# Tuning a minibinder against a Phytophthora RNase H-like domain

Our target was a reverse transcriptase RNase H-like domain-containing protein from Phytophthora.

Target sequence: LAYPDYGLPFKLTTDASKTGLGAVLSQDQGKGDQPIAYASKVNNPTVAKYSISELECLAVVWAVRLFRPHLYGRKFTIVTDHVALKWLMTTKEPAGRLHRWALTLQEFDFEVVYRPGRENQVADALSR

Starting minibinder: DELKEFLELMKEIIEAVKEADPEVKKQFTKEELKDFFREGLDILKNGDEEDVEDFFEIMRYILRYLERHRKNQ

Modelled complex:
């Protein structure tokens, strides 16, 4: 694992499943993207019943809060394999039930990038 | 029944993207739309009732968003 360089932008890659949430905090420090930290969380039975879209939103909110010391006050990139999440987070307009997840991130400065699931293998594994 | 509703919403979203403001249109690339609809079909086939309901909610949200941002003078 690499030590964080707070002069460089962070990347946060998340994934979710019915059983858990996963996240990788990473940074390109000159030699390509390198992991800074990994995190996972087992979903309790109530959360496990959420829709997959809600779980993907929850994974982002959870990970951003977990890595707040690294991310707050700095621009960072969130990587998701769930294209709807990218759209919900970037359109910034009310989205019914799912909108409140996006509101919890208003204090952070980020952009969201969609990458097909085959490119999110570590975060996907951690969510299992 | 659900498949018919899905296909109608998909068609409406595709048309709404074509009619959206250029800046909004850029947010919905053809590749992203293709992946989104593929996910939707997978959810209809393999998802539980909650997954299906939320996916339709997202489709309706996207359509409303695109319609609010139609290209007009």
């Amino acid at each position: 694992l690499a030590y964080p360089d707070y002069g460089l932008p962070f990347k946060l890659t998340t994934d979710a499943s019915k059983t858990g949430l996963g996240a990788v905090l990473s940074q390109d420090q000159g030699k390509g993207d390198q992991p800074i930290a990994y995190a996972s969380k087992v979903n309790n039975p109530t959360v496990a019943k959420y829709s997959i879209s809600e779980l993907e939103c929850l994974a982002v909110v959870w990970a951003v809060r977990l890595f707040r010391p690294h991310l707050y006050g700095r621009k960072f990139t969130i990587v998701t394999d769930h294209v709807a999440l990218k759209w919900l987070m970037t359109t910034k307009e009310p989205a019914g039930r799912l909108h409140r997840w996006a509101l919890t991130l208003q204090e952070f400065d980020f952009e969201v990038v969609y990458r097909p699931g085959r490119e999110n293998q570590v975060a996907d594994a951690l969510s299992r | 029944d659900e498949l018919k509703e899905f296909l109608e919403l998909m068609k409406e979203i595709i048309e709404a993207v074509k009619e959206a403001d250029p800046e909004v249109k850029k947010q919905f690339t053809k590749e992203e739309l293709k992946d989104f609809f593929r996910e939707g079909l997978d959810i209809l086939k393999n998802g539980d009732e909650e997954d299906v309901e939320d996916f339709f909610e997202i489709m309706r949200y996207i359509l409303r968003y695109l319609e609010r941002h139609r290209k007009n003078q």

Every structure and binding outcome here is a computer prediction, not a measurement.

## 1. Q27→N + E50→K

With Q27→N + E50→K, the binder was expected to bind much less tightly. In binder helix 2, N27 kept a backbone hydrogen bond to target W87 and added one to K86. In helix 4, E50 had rested on target S51 near the like-charged E54, and lysine traded one possible repulsion for another, beside target R97. Elsewhere, binder E32 lost its hydrogen bond to W87 and binder D48 its salt bridge to target K18, which may have contributed.

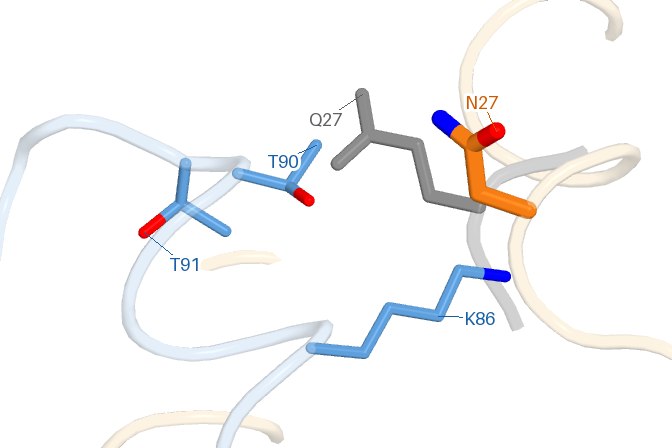
Q27→N beside target K86, T90 and T91, with the old side chain gray, the new one orange and target residues blue. In every panel, a dashed line is a polar contact in that particular model; only those that persist from model to model count as bonds in the text.

## 2. E32→F + Y61→K

For E32→F + Y61→K, the predicted binding verdict was strongly unfavorable. The mutant had no reliable placement, so we can only reason from the old contacts. E32, in binder helix 3, had formed a salt bridge with target K86 and a hydrogen bond with W87, and phenylalanine can make neither. Y61, in helix 4, had lain against target L88, T91, P94 and A95, a largely nonpolar patch that might suit a charge poorly.

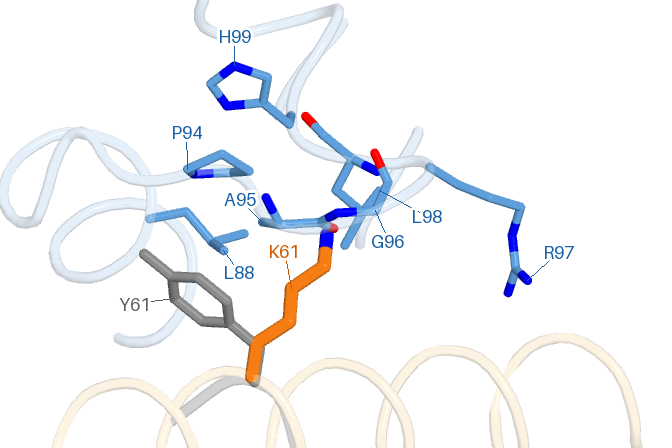
Y61→K laid onto the earlier pose, near target L88, P94, A95 and R97.

## 3. E32→Q + H69→L

The E32→Q + H69→L mutant's affinity was estimated to be far below that of the current lead, still our starting design. Again, the binding arrangement was uncertain. Glutamine keeps glutamate's shape but lacks the charge that paired with target K86, while leucine cannot reproduce the hydrogen bond from binder H69 to target E93. Either loss could have mattered.

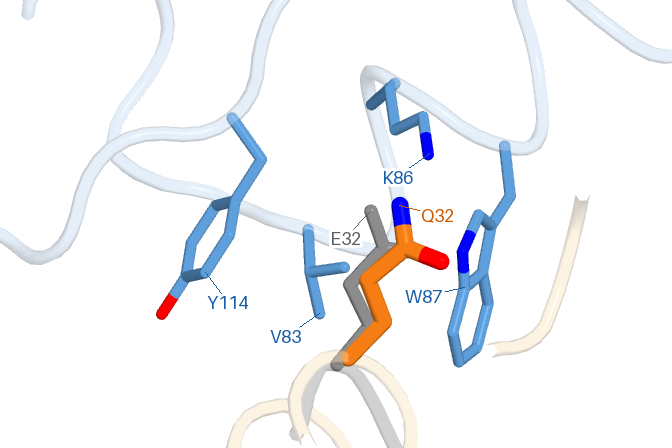
E32→Q laid onto the earlier pose, near target V83, K86, W87 and Y114.

## 4. F36→I + Y61→W

Modelling placed F36→I + Y61→W far below the current lead, without a dependable complex. F36, in binder helix 3, had covered target V83, A84 and W87, and isoleucine might cover less. Tryptophan at 61 would add bulk and remove the hydroxyl from a residue that had hydrogen-bonded to target T91 and the E93 backbone. Staying hydrophobic was apparently not enough.

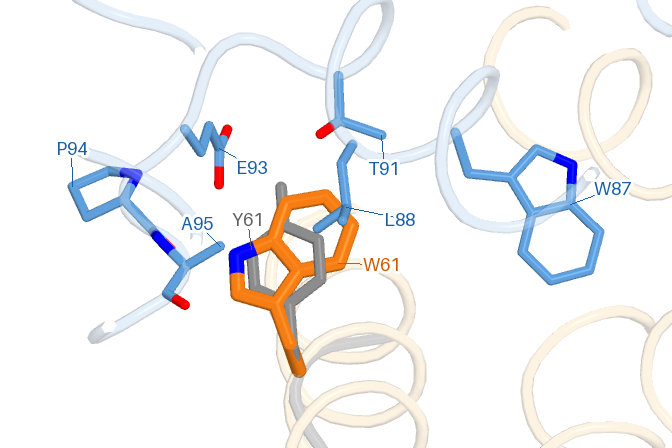
Y61→W laid onto the earlier pose, near target W87, L88, T91 and P94.

## 5. D54→N + H69→K

With D54→N + H69→K, we expected much weaker binding, and no trustworthy pose emerged. D54, in binder helix 4, had hydrogen-bonded to target S51 and formed a salt bridge with R97, despite the nearby target E54. Asparagine would relieve that repulsion but surrender the bridge. Lysine at 69 might have paired with target E93 in place of histidine's hydrogen bond, but we could not check.

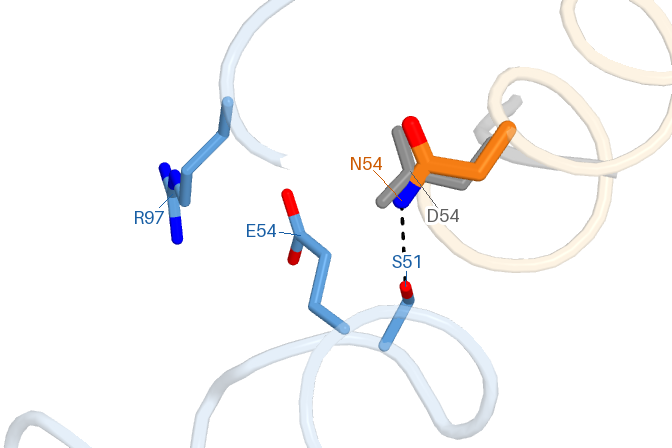
D54→N beside target S51, E54 and R97.

## 6. E50→Y + E53→P

Looking at E50→Y + E53→P, the computed binding verdict was neutral, so we kept the current lead. Tyrosine lay against target K49 and S51 and removed the like-charge pairing with E54. Binder position 53 made no lasting contact before or after. Proline can disturb a helix, so a gain and a cost may have cancelled, or both replacements may have mattered little.

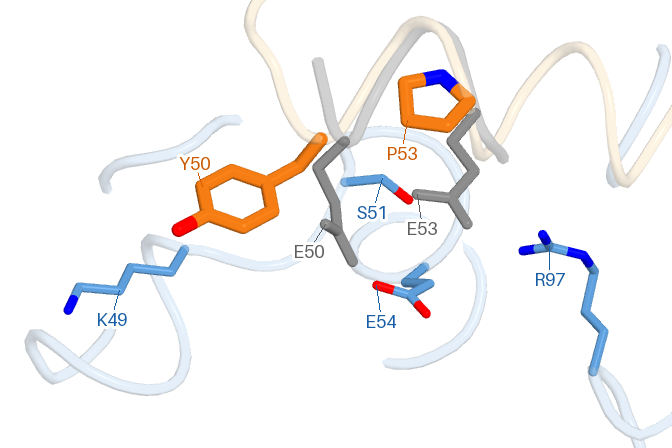
E50→Y + E53→P near target K49, S51, E54 and R97.

## 7. D35→A + Y61→I

The D35→A + Y61→I mutant's affinity was estimated to be higher than the current lead's, and we carried both replacements forward. Notice what it gave up. In binder helix 3, A35 still touched target Y114 but lost aspartate's hydrogen bond. I61 lost tyrosine's hydrogen bonds and rested on target E93 and A95.

Meanwhile, binder E39 gained packing against target H82 and a hydrogen bond to the V83 backbone. Perhaps smaller side chains let the helices settle better, though neither replacement can take the credit alone.

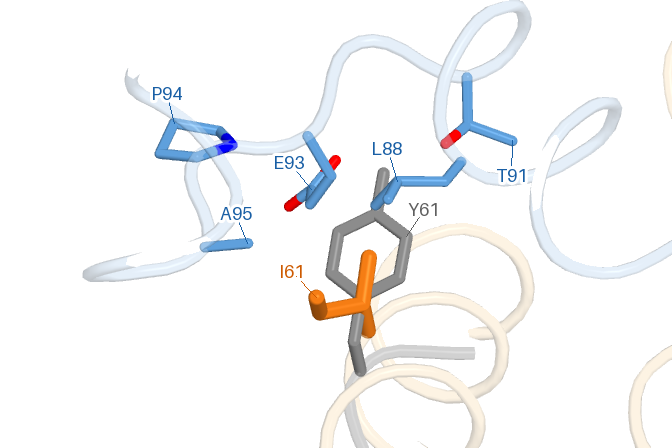
Y61→I beside target L88, T91, E93, P94 and A95.

## 8. E53→P + D54→S

Modelling put E53→P + D54→S far below the current lead and left its position on the target unresolved. Serine could not keep binder D54's salt bridge with target R97. Since proline at the noncontacting position 53 had been tolerated in mutant 6, suspicion fell on the serine, although the surrounding sequence had changed.

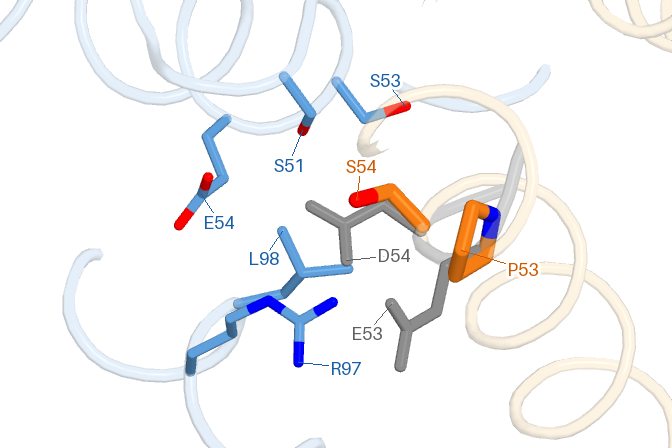
E53→P + D54→S laid onto the earlier pose, near target S51, E54 and R97.

## 9. E50→K + V52→I

With E50→K + V52→I, the binder was expected to bind much less tightly. Yet K50 turned a repulsion with target E54 into a salt bridge and touched S51, while binder position 52 had no persistent target contact either way. The contacts did not explain this result.

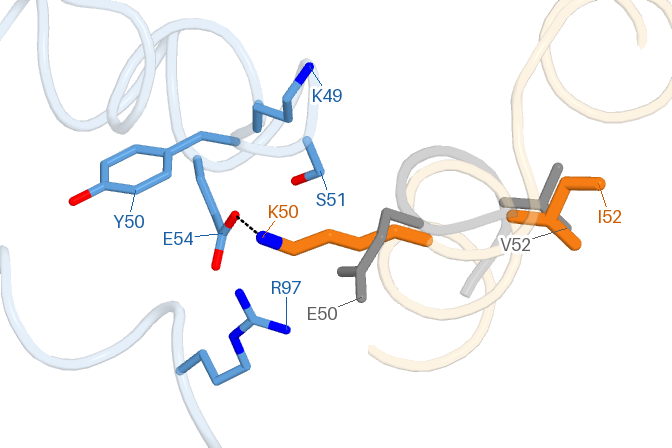
E50→K + V52→I near target K49, S51, E54 and R97.

## 10. A35→D + I62→L

For A35→D + I62→L, the predicted verdict on binding was strongly unfavorable. Aspartate recovered its hydrogen bond to target Y114, and leucine, in binder helix 4, met target W87 as isoleucine had. However, binder E32 lost its hydrogen bond to W87. A subtle shift around that tryptophan may have outweighed the restored bond.

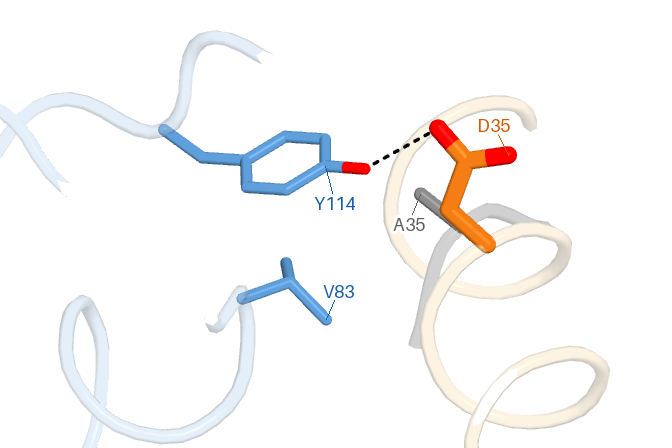
A35→D beside target V83 and Y114.

## 11. L33→Q + E50→K

We estimated the affinity of L33→Q + E50→K to be higher than the current lead's, and kept both replacements. Q33, in binder helix 3, lay against target W87 as leucine had. K50 only grazed target K49 and S51, and the repulsion with E54 was gone. Binder Q27 gained contacts with target K86 and T90, and binder A35 reached target V83.

Remember that K50 had also appeared in two much poorer mutants. Its effect may have depended on its partners, or Q33 may have driven the gain.

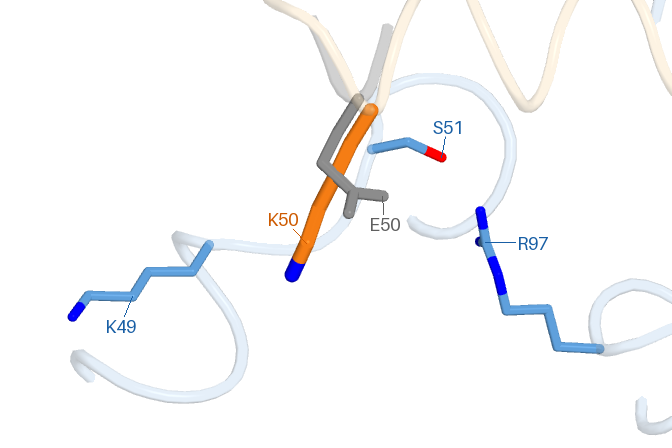
E50→K near target K49, S51 and R97.

## 12. A35→F + Y65→N

Modelling ranked A35→F + Y65→N far below the current lead, with no convincing docked structure. Binder A35 had fitted against target V83 and Y114, where a phenyl ring might crowd the interface. Asparagine, in turn, would remove the broad surface that Y65, in helix 4, had laid on target T91 and E93.

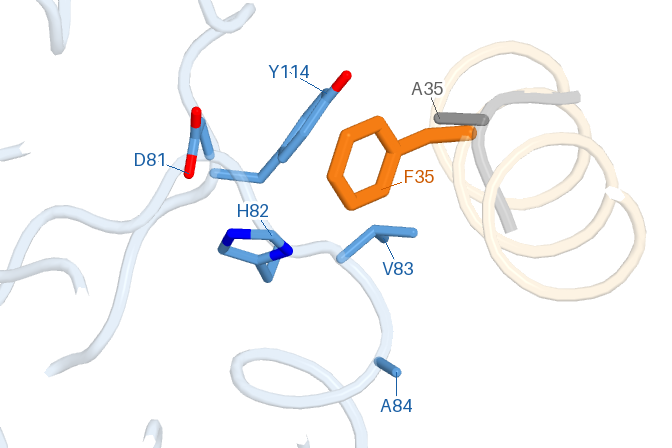
A35→F laid onto the earlier pose, near target H82, V83 and Y114.

## 13. A35→W + D51→T

With A35→W + D51→T, much weaker binding was expected, and the pose was unreliable. Tryptophan would need still more room beside target V83 and Y114. D51, in binder helix 4, had formed a salt bridge with target K18 and a hydrogen bond to the I52 backbone, and neutral threonine could not keep the bridge.

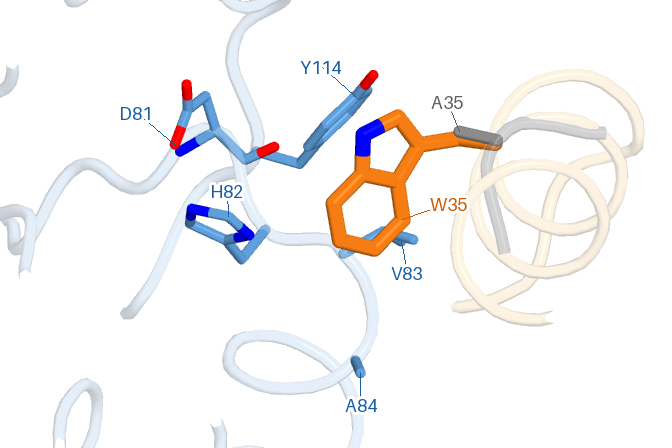
A35→W laid onto the earlier pose, near target H82, V83 and Y114.

## 14. K50→D + I62→Y

Looking at K50→D + I62→Y, the computed binding verdict was strongly unfavorable, again without a settled placement. Aspartate would swap a barely engaged lysine for a negative charge near target E54. Tyrosine would put a large ring where binder I62 had met target W87. Together with mutant 10, this hinted that position 62 was sensitive to shape.

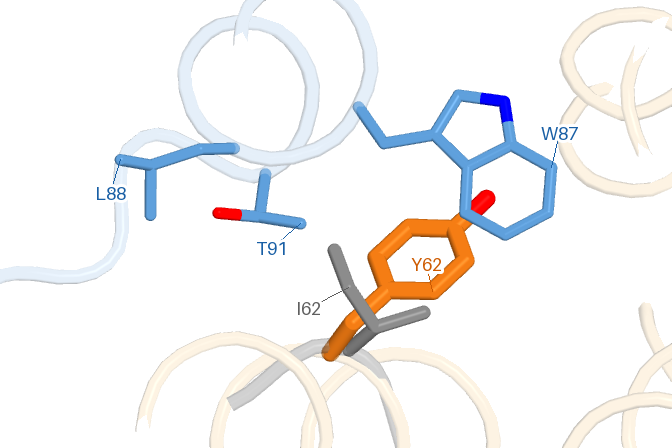
I62→Y laid onto the earlier pose, near target W87, L88 and T91.

## 15. Q27→D + D48→Y

The Q27→D + D48→Y mutant's estimated affinity fell far short of the current lead's. D27 kept its contacts with target K86 and T90 and added a backbone hydrogen bond to W87. Y48, in a binder loop, touched target K18 but could not replace aspartate's salt bridge, and binder D51 lost its bridge to K18 too. Leaving that lysine unpaired was plausibly costly, despite a new bridge from binder K50 to target E54.

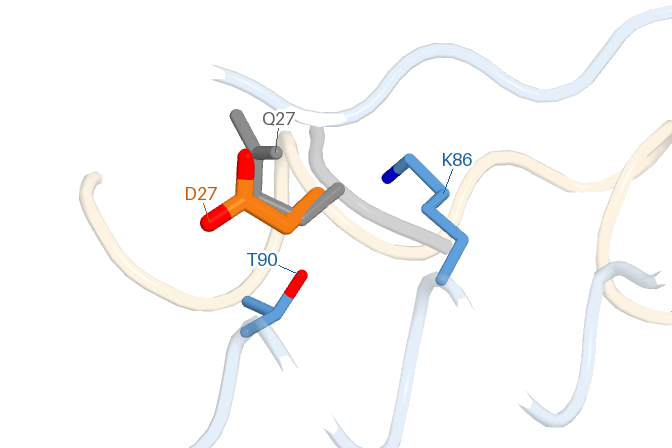
Q27→D beside target K86 and T90.

## 16. A35→R + F36→Y

Modelling placed A35→R + F36→Y far below the current lead. Both residues kept their partners: target V83 and Y114 for R35, and V83, A84 and W87 for Y36. But binder E39 lost its hydrogen bond to target H82, and binder I58 left target A84. The added bulk and polarity may have disturbed the neighboring fit.

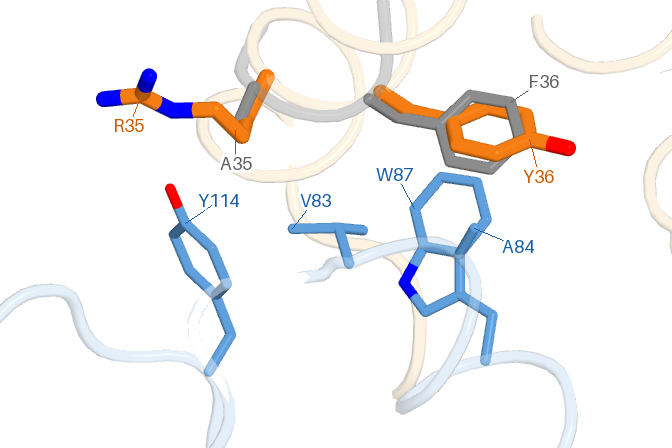
A35→R + F36→Y beside target V83, A84, W87 and Y114.

## 17. Q27→N + I43→T

With Q27→N + I43→T, the binder was expected to bind far more weakly, and its placement was doubtful. The shorter asparagine might loosen binder Q27's contact with target T90. I43, in helix 3, had only brushed target I52, so threonine may have harmed the binder's own packing instead. The contacts alone offered little explanation.

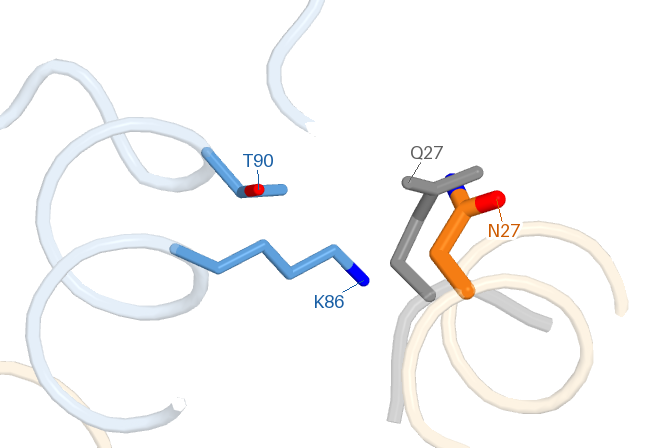
Q27→N laid onto the earlier pose, near target K86 and T90.

## 18. F36→P + I61→T

For F36→P + I61→T, the predicted binding verdict was strongly unfavorable. Proline touched only target V83, losing A84 and W87, and may have distorted binder helix 3. Threonine kept target A95 but exchanged L88 for E93. Binder E32 and Q33 also stopped packing against W87, so thinner nonpolar coverage was a likely cause.

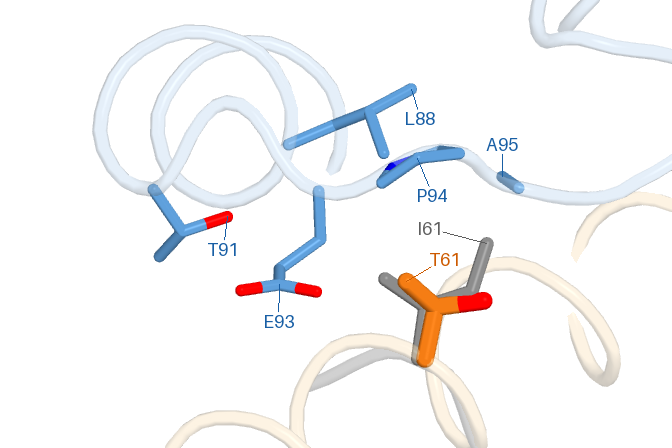
I61→T beside target L88, T91, E93 and A95.

## What this target wants

The best design was mutant 11, carrying L33→Q + D35→A + E50→K + Y61→I. It had a confidently modelled interface and was predicted to bind far better than the start.

Final sequence: DELKEFLELMKEIIEAVKEADPEVKKQFTKEEQKAFFREGLDILKNGDEKDVEDFFEIMRIILRYLERHRKNQ

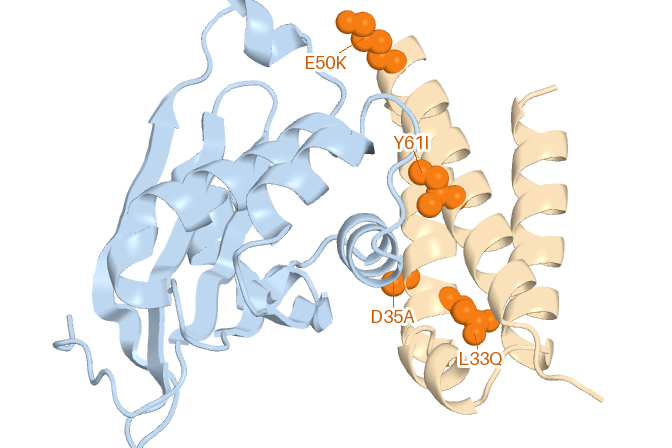
The final complex, with the target pale blue, the binder pale orange and side chains that differ from the start as orange spheres.

So what did the predictions favor? Replacements always came in pairs, so each preference is an inference.

First, they favored close coverage of target V83, A84, W87 and L88. Binder F36 supplied an aromatic ring, I58, I61 and I62 supplied branched hydrophobic side chains, and F28 and Q33 also met W87. Beside target V83 and Y114, little alanine was preferred at binder position 35.

Second, they favored charge partners around that patch: acidic binder E32 for target K86, D48 and D51 for K18, and D54 for R97. Binder E39 hydrogen-bonded to target H82, while binder Y65 and R68 met target E93 through packing and a salt bridge. Binder position 50 showed no consistent preference.

Finally, they argued against bulk at binder positions 35 and 62, replacing F36, and removing those acidic anchors. An added hydrogen bond or salt bridge was no guarantee of better predicted binding.